# A nanobody against a bacterial DUF4160 domain-containing protein

Target sequence: MPTLLILFGLRFYFYTRDHEPIHIHVKSSDGEAKFEIEEDLRLVYNNGLKPKDVKLAESILEENKENFIKEWKRVFGE

Starting nanobody: QVQLQESGGGLVQPGGSLRLSCAASGDFSPNHYVGWYRQAPGHQRELVAVKLSKRTTFYTESVKGRFTISRDNARKMVYLQMNSLKPEDTAVYYCNADKPLFSPDSGEELEYWGQGTQVTVSS

In silico complex, binder last:
């Protein structure tokens, strides 16, 4: 599972080709969450990330959205 | 290749204020994300505040409304204004710079830390 970005104790990664649309997993020492990227960013689930880490992950994903999409396409050939 | 040096810590009474400064040198740029962490004896280092390369800021809940992170890119300075200080804010405060590195095969993180500055809030 490729790691895309590590910032502030959060690890952002793909879980192979989950399915359409693009899903980004975010892991910390407290747990993990899963986000979906389409037109908007959507939290799919949160299993243990603290509320501040969810908000921080959302901001990092929004600020870097084009880079996450670019890397998904590079890895999966879209 | 980034050096960070904190200053401005000290002893202050509850309710007081301090302003921490962090001087950056080397390859420090507006693209670095900046933050402040703190570590009290017997505790893990915890995030206090972070400022992304755009205008987004985050604070740990216990400091919201009391602390303000800011930066001056022209002077390569990062600041933490701490108001309404409480004894539980006593810790060593560390300046941090982190450059987002999209390197999916390596997972590499490029982070830099200062040496820390002690803040003590006592009655």
């Amino acid at each position: 599972m490729p790691t895309l970005l590590i910032l502030f104790g959060l690890r952002f990664y793909f879980y192979t080709r989950d399915h359409e649309p693009i899903h980004i997993h975010v892991k910390s020492s407290d747990g993990e969450a899963k986000f979906e990227i389409e037109e908007d960013l959507r939290l799919v689930y949160n299993n243990g990330l603290k509320p501040k880490d969810v908000k921080l992950a959302e901001s990092i994903l929004e600020e870097n959205k084009e880079n996450f999409i670019k890397e998904w396409k590079r890895v999966f050939g879209e | 290749q980034v050096q960070l040096q904190e200053s401005g810590g000290g002893l202050v009474q509850p309710g007081g204020s301090l302003r921490l400064s962090c001087a950056a040198s080397g390859d420090f740029s507006p693209n670095h994300y900046v933050g402040w962490y703190r570590q009290a004896p017997g505790h893990q280092r915890e995030l206090v505040a972070v400022k992304l390369s755009k205008r987004t800021t985050f604070y740990t809940e216990s400091v919201k409304g009391r602390f303000t992170i800011s930066r001056d890119n022209a002077r390569k300075m990062v600041y933490l204004q701490m108001n309404s200080l409480k004894p539980e804010d006593t810790a060593v405060y560390y300046c941090n710079a982190d450059k987002p590195l999209f390197s999916p095969d390596s997972g590499e993180e490029l982070e830099y830390w200062g040496q820390g500055t002690q803040v003590t809030v006592s009655s």

The target site combines a strand (L4 to L7), a loop (F8 and G9) and a helical surface spanning K52 to R74. Numbering is sequential along each chain and follows no antibody scheme. All structures and binding effects here are computed predictions, not measurements.

Each mutant is made from, and compared with, the running best, initially the starting nanobody. Mutations are always in the binder, and the partners they touch are in the target.

## The binding loops and the target strand

Problem: Compare F58Y/L101N/F102Y/E109S with the running best. F58 rests on target K55, L56 and S59, and F102 on L4, L5, N64, N67 and F68. L101 grazes the strand, and E109 has no stable partner. Which binds more tightly?

Solution: The running best is predicted to. The mutant cannot be placed reliably, so contacts offer no explanation.

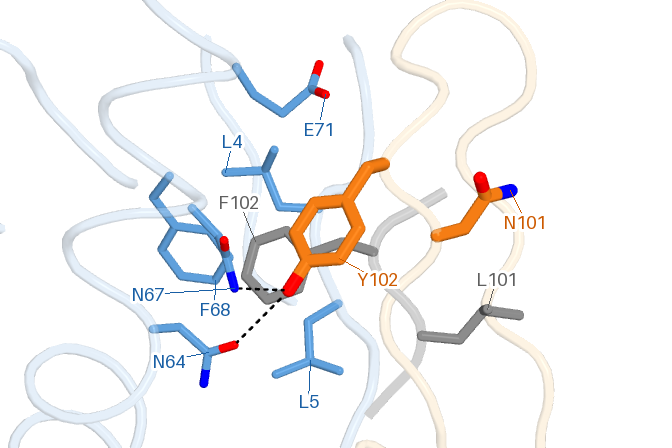
F102Y and L101N near target L4, L5 and F68, with old side chains gray, new ones orange and target residues blue. Dashes in these pictures mark polar contacts in a single prediction; the description keeps to bonds found in a majority of the models.

Problem: Evaluate Y33D/L52I/S53I/L101N. Y33 covers target L7 and F8 and hydrogen-bonds to E63 and N64. L52 meets F8, S59, I60 and E63, S53 bonds to E63, and L101 grazes the strand. Better, worse or equivalent?

Solution: A far worse predicted binder, with no dependable pose. Aspartate may repel E63, and isoleucine cannot supply serine's hydroxyl.

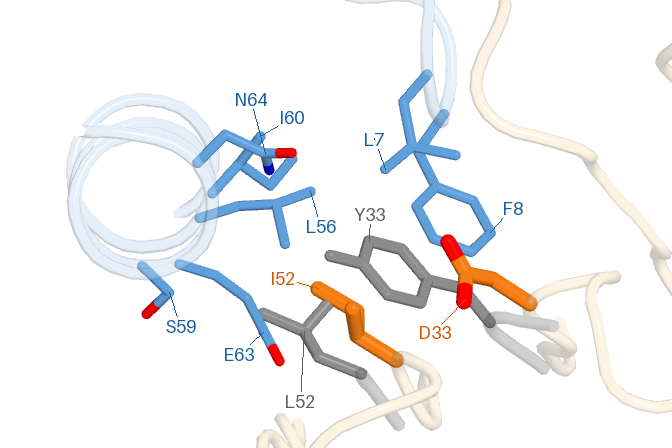
L52I and Y33D beside target L7, F8, I60 and E63.

Problem: Does D98Q/G107M improve binding, or is it a liability? In CDR3, D98 lies against target L7, while G107 has no regular partner.

Solution: It improves predicted binding and becomes the running best. Q98 touches L7 and F8 and hydrogen-bonds to the F8 backbone, while M107 stays unengaged. A longer, neutral amide probably suits this nonpolar patch, though neither mutation is tested alone.

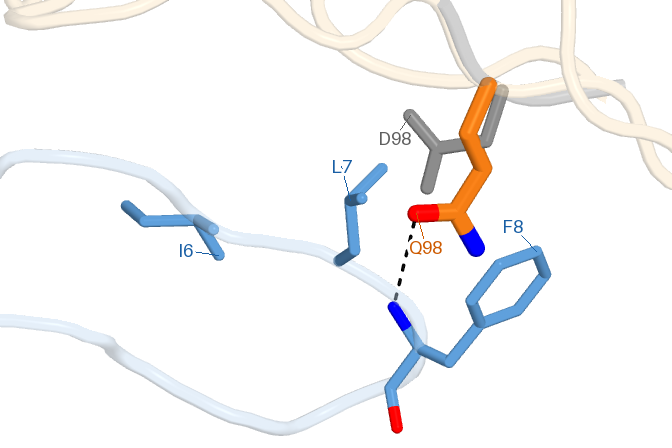
D98Q beside target I6, L7 and F8.

Problem: Compare F102N/L110Y with the running best. F102 spans target L4, L5 and the helix from N64 to E71; L110 makes no lasting contact. Which binds more tightly?

Solution: The running best, in the model. N102 only brushes T3 and L4, Y110 finds no partner, and binder S103 loses its hydrogen bonds. Asparagine seems too small and polar to replace the ring.

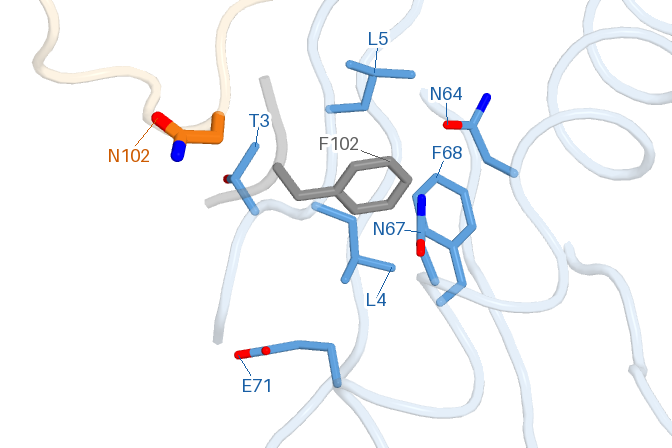
F102N with target L4, L5, N67 and F68.

Problem: Evaluate Y33R/S103K. Y33 covers target L7 and F8 and bonds to N64; S103 bonds to E71 and the L4 backbone. Better, worse or equivalent?

Solution: A worse predicted binder. R33 keeps the packing but loses the hydrogen bond. K103 forms a salt bridge with E71 yet sits near positive R74, which may offset that gain.

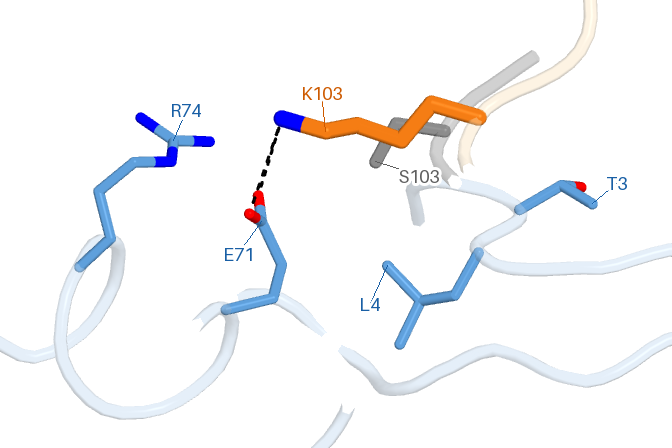
S103K near target L4, E71 and R74.

## The target helices and the F8 loop

Problem: Does K54S/F58H help or hinder binding? In CDR2, K54 currently lacks a stable partner, and F58 leans on target K52 and L56.

Solution: It is predicted to help, and both mutations carry forward. H58 meets K55, L56 and S59 and hydrogen-bonds to S59, while binder L47 reaches F8. S54 has no firm contact. Histidine may suit this partly polar surface by combining a ring with hydrogen bonding.

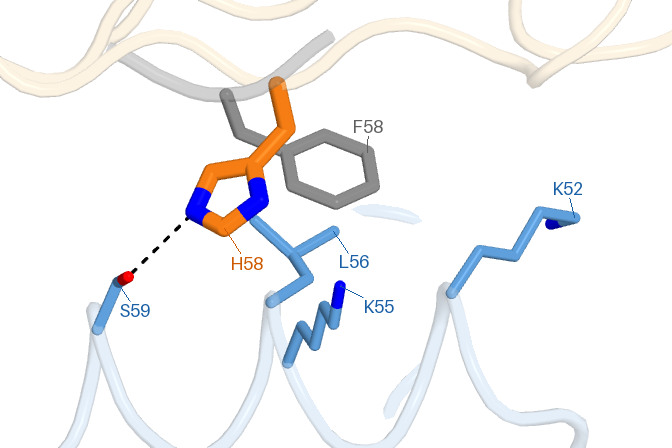
F58H against target K52, K55, L56 and S59.

Problem: Compare V34I/S54R with the running best. V34 just reaches target F8, and S54 is unengaged. Which binds more tightly?

Solution: The running best is expected to. Neither new residue adds a contact. Binder Y37 gains F8, but Y33 loses its bond to E63, so the cost may be indirect.

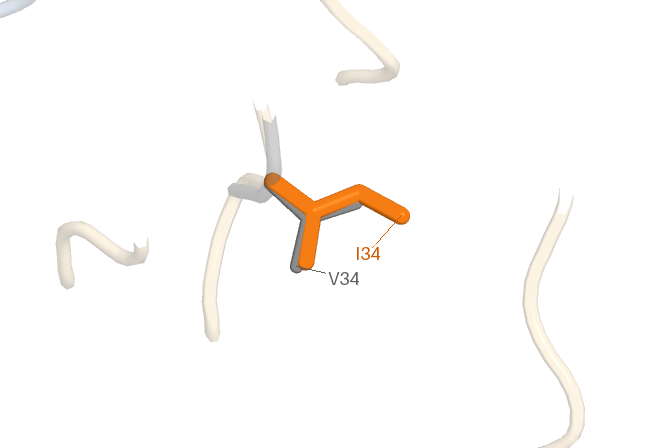
V34I, with no target residue close enough to draw.

Problem: Evaluate H58G/F102L. H58 sits on target K55, L56 and S59, while F102 bridges strand and helix. Better, worse or equivalent?

Solution: Far worse by prediction, with no trustworthy placement. Removing both rings probably strips packing from two separate patches.

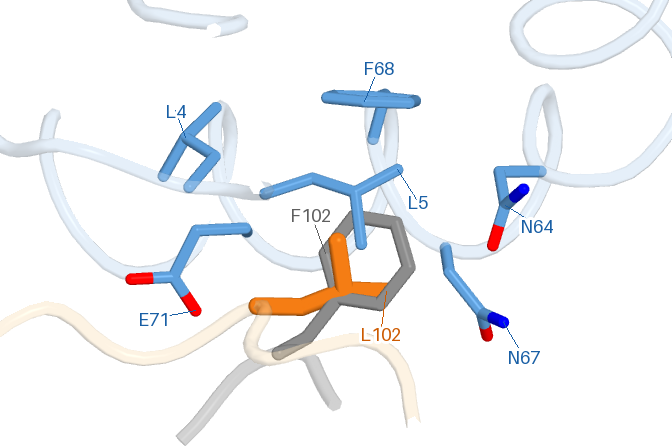
F102L with target L4, L5, N64 and F68.

Problem: Is Y33K/S54Y/N96K/L101M an improvement or a liability? Y33 covers target L7 and F8 and bonds to E63 and N64. S54 is unengaged, N96 grazes F8, and L101 grazes L4 and L5.

Solution: A large predicted liability. K33 and K96 both lie against F8, but the tyrosine's hydrogen bonds vanish, and binder L47 and Q98 lose their packing on F8. Two charges beside that nonpolar ring may be costly.

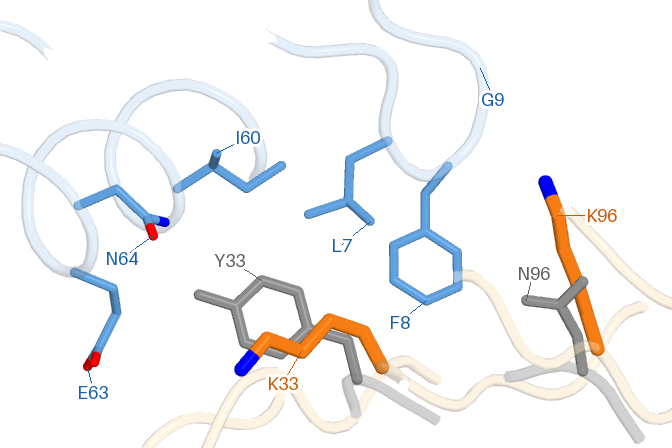
Y33K and N96K around target L7, F8, E63 and N64.

Problem: Compare Y33Q/L52T with the running best. Y33 links target L7 and F8 to E63 and N64, and L52 nestles among F8, L56, S59 and I60. Which binds more tightly?

Solution: The running best, by a wide predicted margin. The mutant's pose is uncertain; smaller polar side chains probably cover this hydrophobic patch poorly.

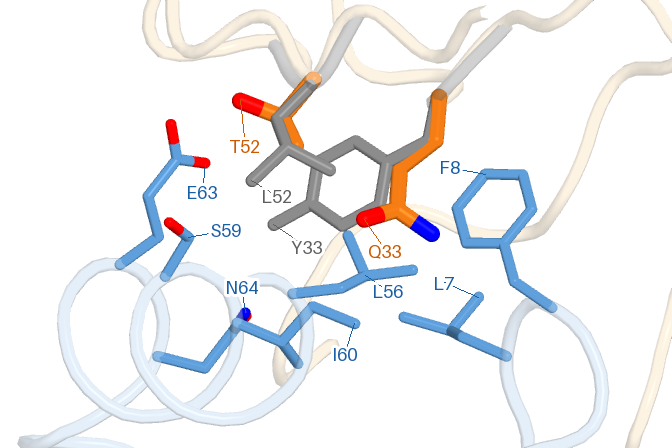
Y33Q and L52T laid onto the earlier pose, near target F8, I60 and E63.

Problem: Evaluate Y33F/S53K/P100E. Y33 and S53 both hydrogen-bond to target E63, and P100 rests on L5. Better, worse or equivalent?

Solution: A far worse binder in the model, with no clear pose. Losing both hydroxyls may matter, as may replacing rigid proline with a charge beside L5.

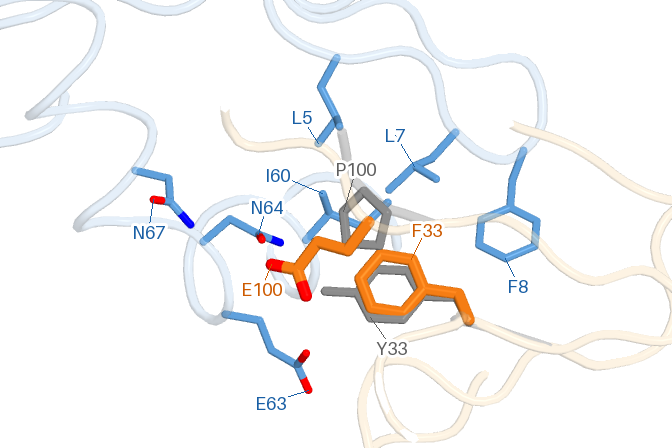
Y33F and P100E laid onto the earlier pose, near target L5, L7, F8 and E63.

Problem: Does Y33W/L101F/F102L strengthen or weaken binding? Y33 contacts target L7, F8, E63 and N64, L101 skims L4 and L5, and F102 bridges strand and helix.

Solution: It greatly weakens predicted binding, and no reliable complex emerges. Hydrophobic character alone seems insufficient; shape and the tyrosine hydroxyl may also count.

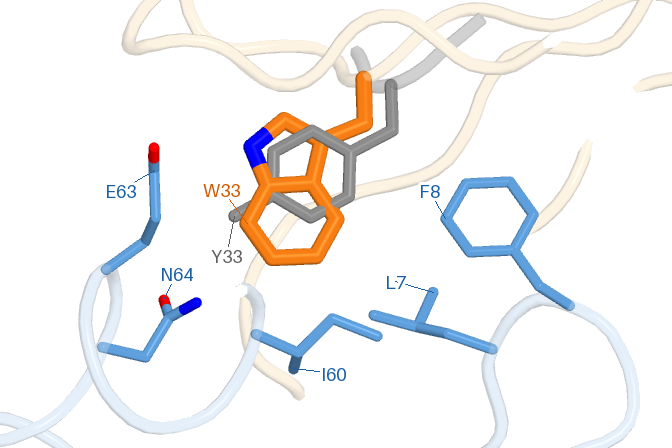
Y33W beside target L7, F8, E63 and N64.

## The outer CDR3 loop and the CDR2 face

Problem: Compare D105S/S106G/E108Y with the running best. None of these CDR3 residues touches the target consistently. Which binds more tightly?

Solution: The mutant is predicted to, and becomes the running best. S105 and G106 brush target R74, and Y108 brushes L4 and L5. Binder M107 now settles on L5, P100 on L7 and Y37 on F8. Shedding two negative charges and adding glycine may let the loop fit more closely.

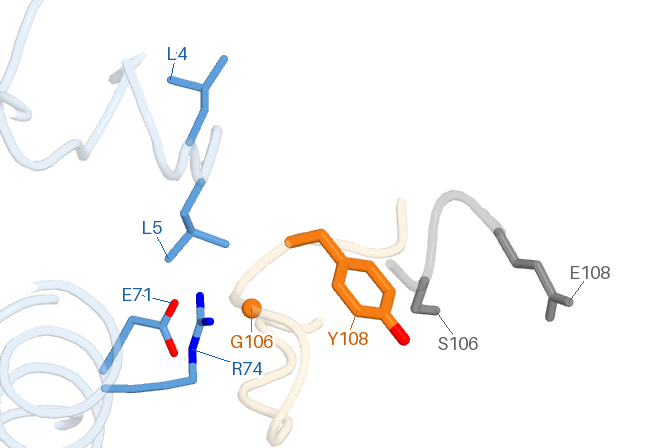
S106G and E108Y near target L4, L5, E71 and R74, with the old binder laid onto the new pose.

Problem: Evaluate T56N/S105R. T56 lightly touches target S59, and S105 grazes R74. Better, worse or equivalent?

Solution: A worse predicted binder. N56 hydrogen-bonds to S59 and E63, but binder S54 loses the bonds it has by now formed with E63, and R105 has no partner. The new bonds may simply displace existing ones.

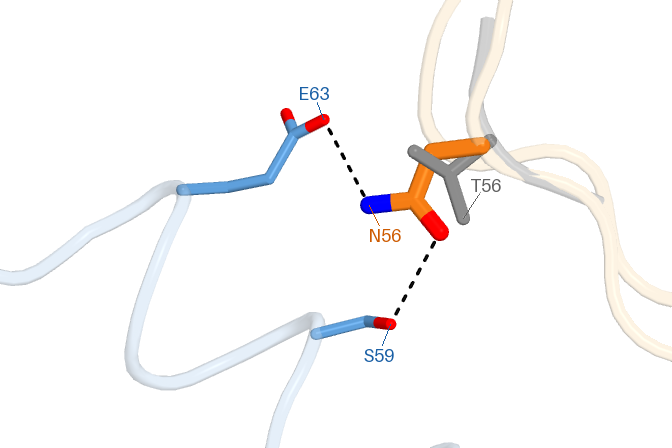
T56N beside target S59 and E63.

Problem: Does V50F/S105A/G106D improve binding, or is it a liability? V50 presses on target F8, while S105 and G106 skim R74.

Solution: It is a major predicted liability. F50 still meets F8, but A105 and D106 are unengaged and the pose shifts. Binder Y33 loses F8 and its bond to E63, suggesting that the larger ring crowds the interface.

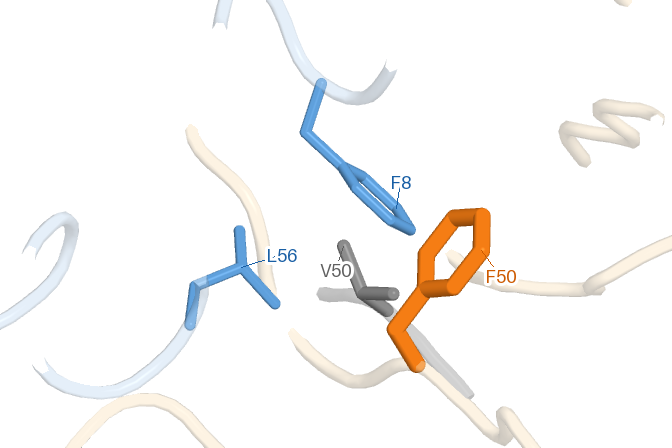
V50F beside target F8 and L56.

Problem: Compare P104D/E109W with the running best. The P104 backbone bonds to target R74, and E109 now touches I6 and bonds to its backbone. Which binds more tightly?

Solution: Neither; they look equivalent in the model, so the running best stays. W109 keeps the I6 bond and adds packing on L4 and L5, while D104 only grazes R74. Gain and loss may cancel.

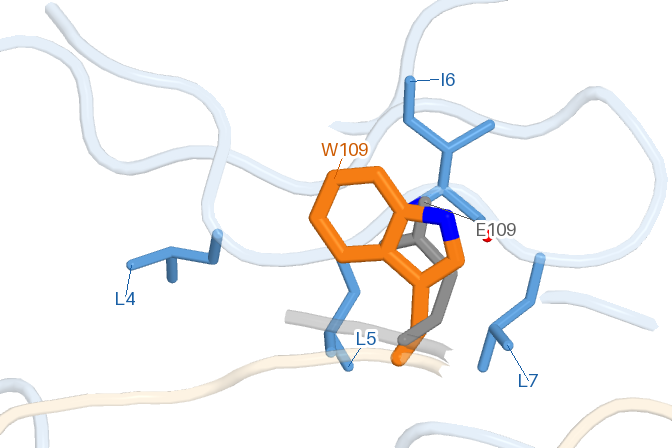
E109W along target L4, L5, I6 and L7.

Problem: Evaluate H58N/N96V. H58 lies on target K55, L56 and S59, and N96 just reaches F8. Better, worse or equivalent?

Solution: Worse, by prediction. V96 packs against F8, and N58 keeps the S59 hydrogen bond but packs only against L56. Binder Y33 also loses E63. The S59 bond alone apparently cannot replace the ring.

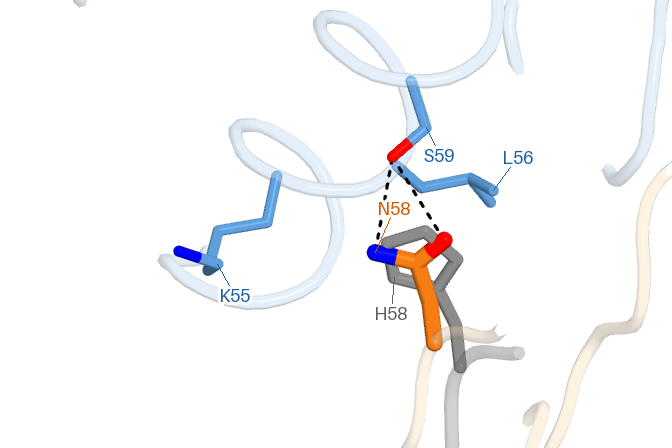
H58N against target K55, L56 and S59.

Problem: Does P30S/R55G/S103D/P104S help or hinder binding? P30 and R55 lack stable partners, S103 skims target E71 and R74, and the P104 backbone bonds to R74.

Solution: It helps predicted binding and is kept. Of the new residues, only S104 brushes the target, at R74. Binder L52 gains E63 while several other contacts lapse, so the contacts do not explain the improvement.

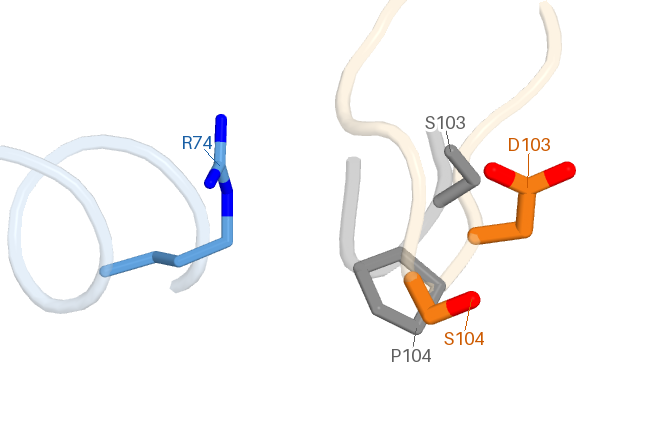
P104S and S103D near target R74.

## The whole interface

The last mutant is the best overall and is predicted to bind far better than the start. It carries P30S, K54S, R55G, F58H, D98Q, S103D, P104S, D105S, S106G, G107M and E108Y.

Final sequence: QVQLQESGGGLVQPGGSLRLSCAASGDFSSNHYVGWYRQAPGHQRELVAVKLSSGTTHYTESVKGRFTISRDNARKMVYLQMNSLKPEDTAVYYCNAQKPLFDSSGMYELEYWGQGTQVTVSS

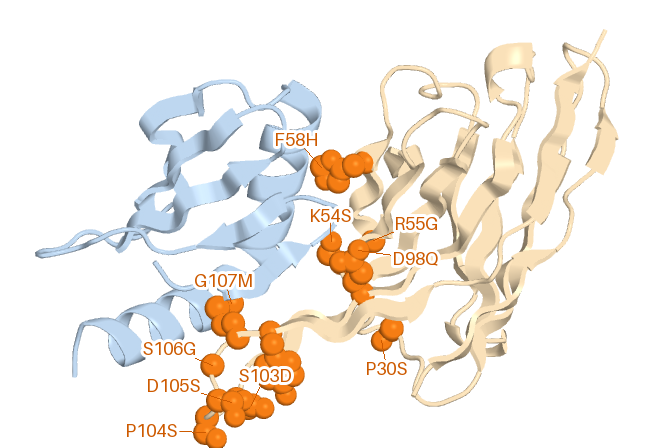
The final complex, with the target pale blue, the binder pale orange and side chains that differ from the start as orange spheres.

The predictions favor a snug, uncharged surround for target L7 and F8, built from binder Y33, Y37, L47, V50 and Q98, with glutamine also bonding to the F8 backbone. On the helical surface they favor nonpolar L52, hydroxyls at 33, 53 and 54 facing target E63, and a ring at 58 that can hydrogen-bond to S59. In CDR3, aromatic F102 and flexible, nonpolar M107 bridge strand and helix, while E109 holds the target I6 backbone.

Every mutant replacing Y33 or F102 fares worse, although each carries other mutations too. With the same caveat, the predictions disfavor bulk at 50, lysines beside target F8, and new hydrogen bonds gained at the expense of those already made to E63.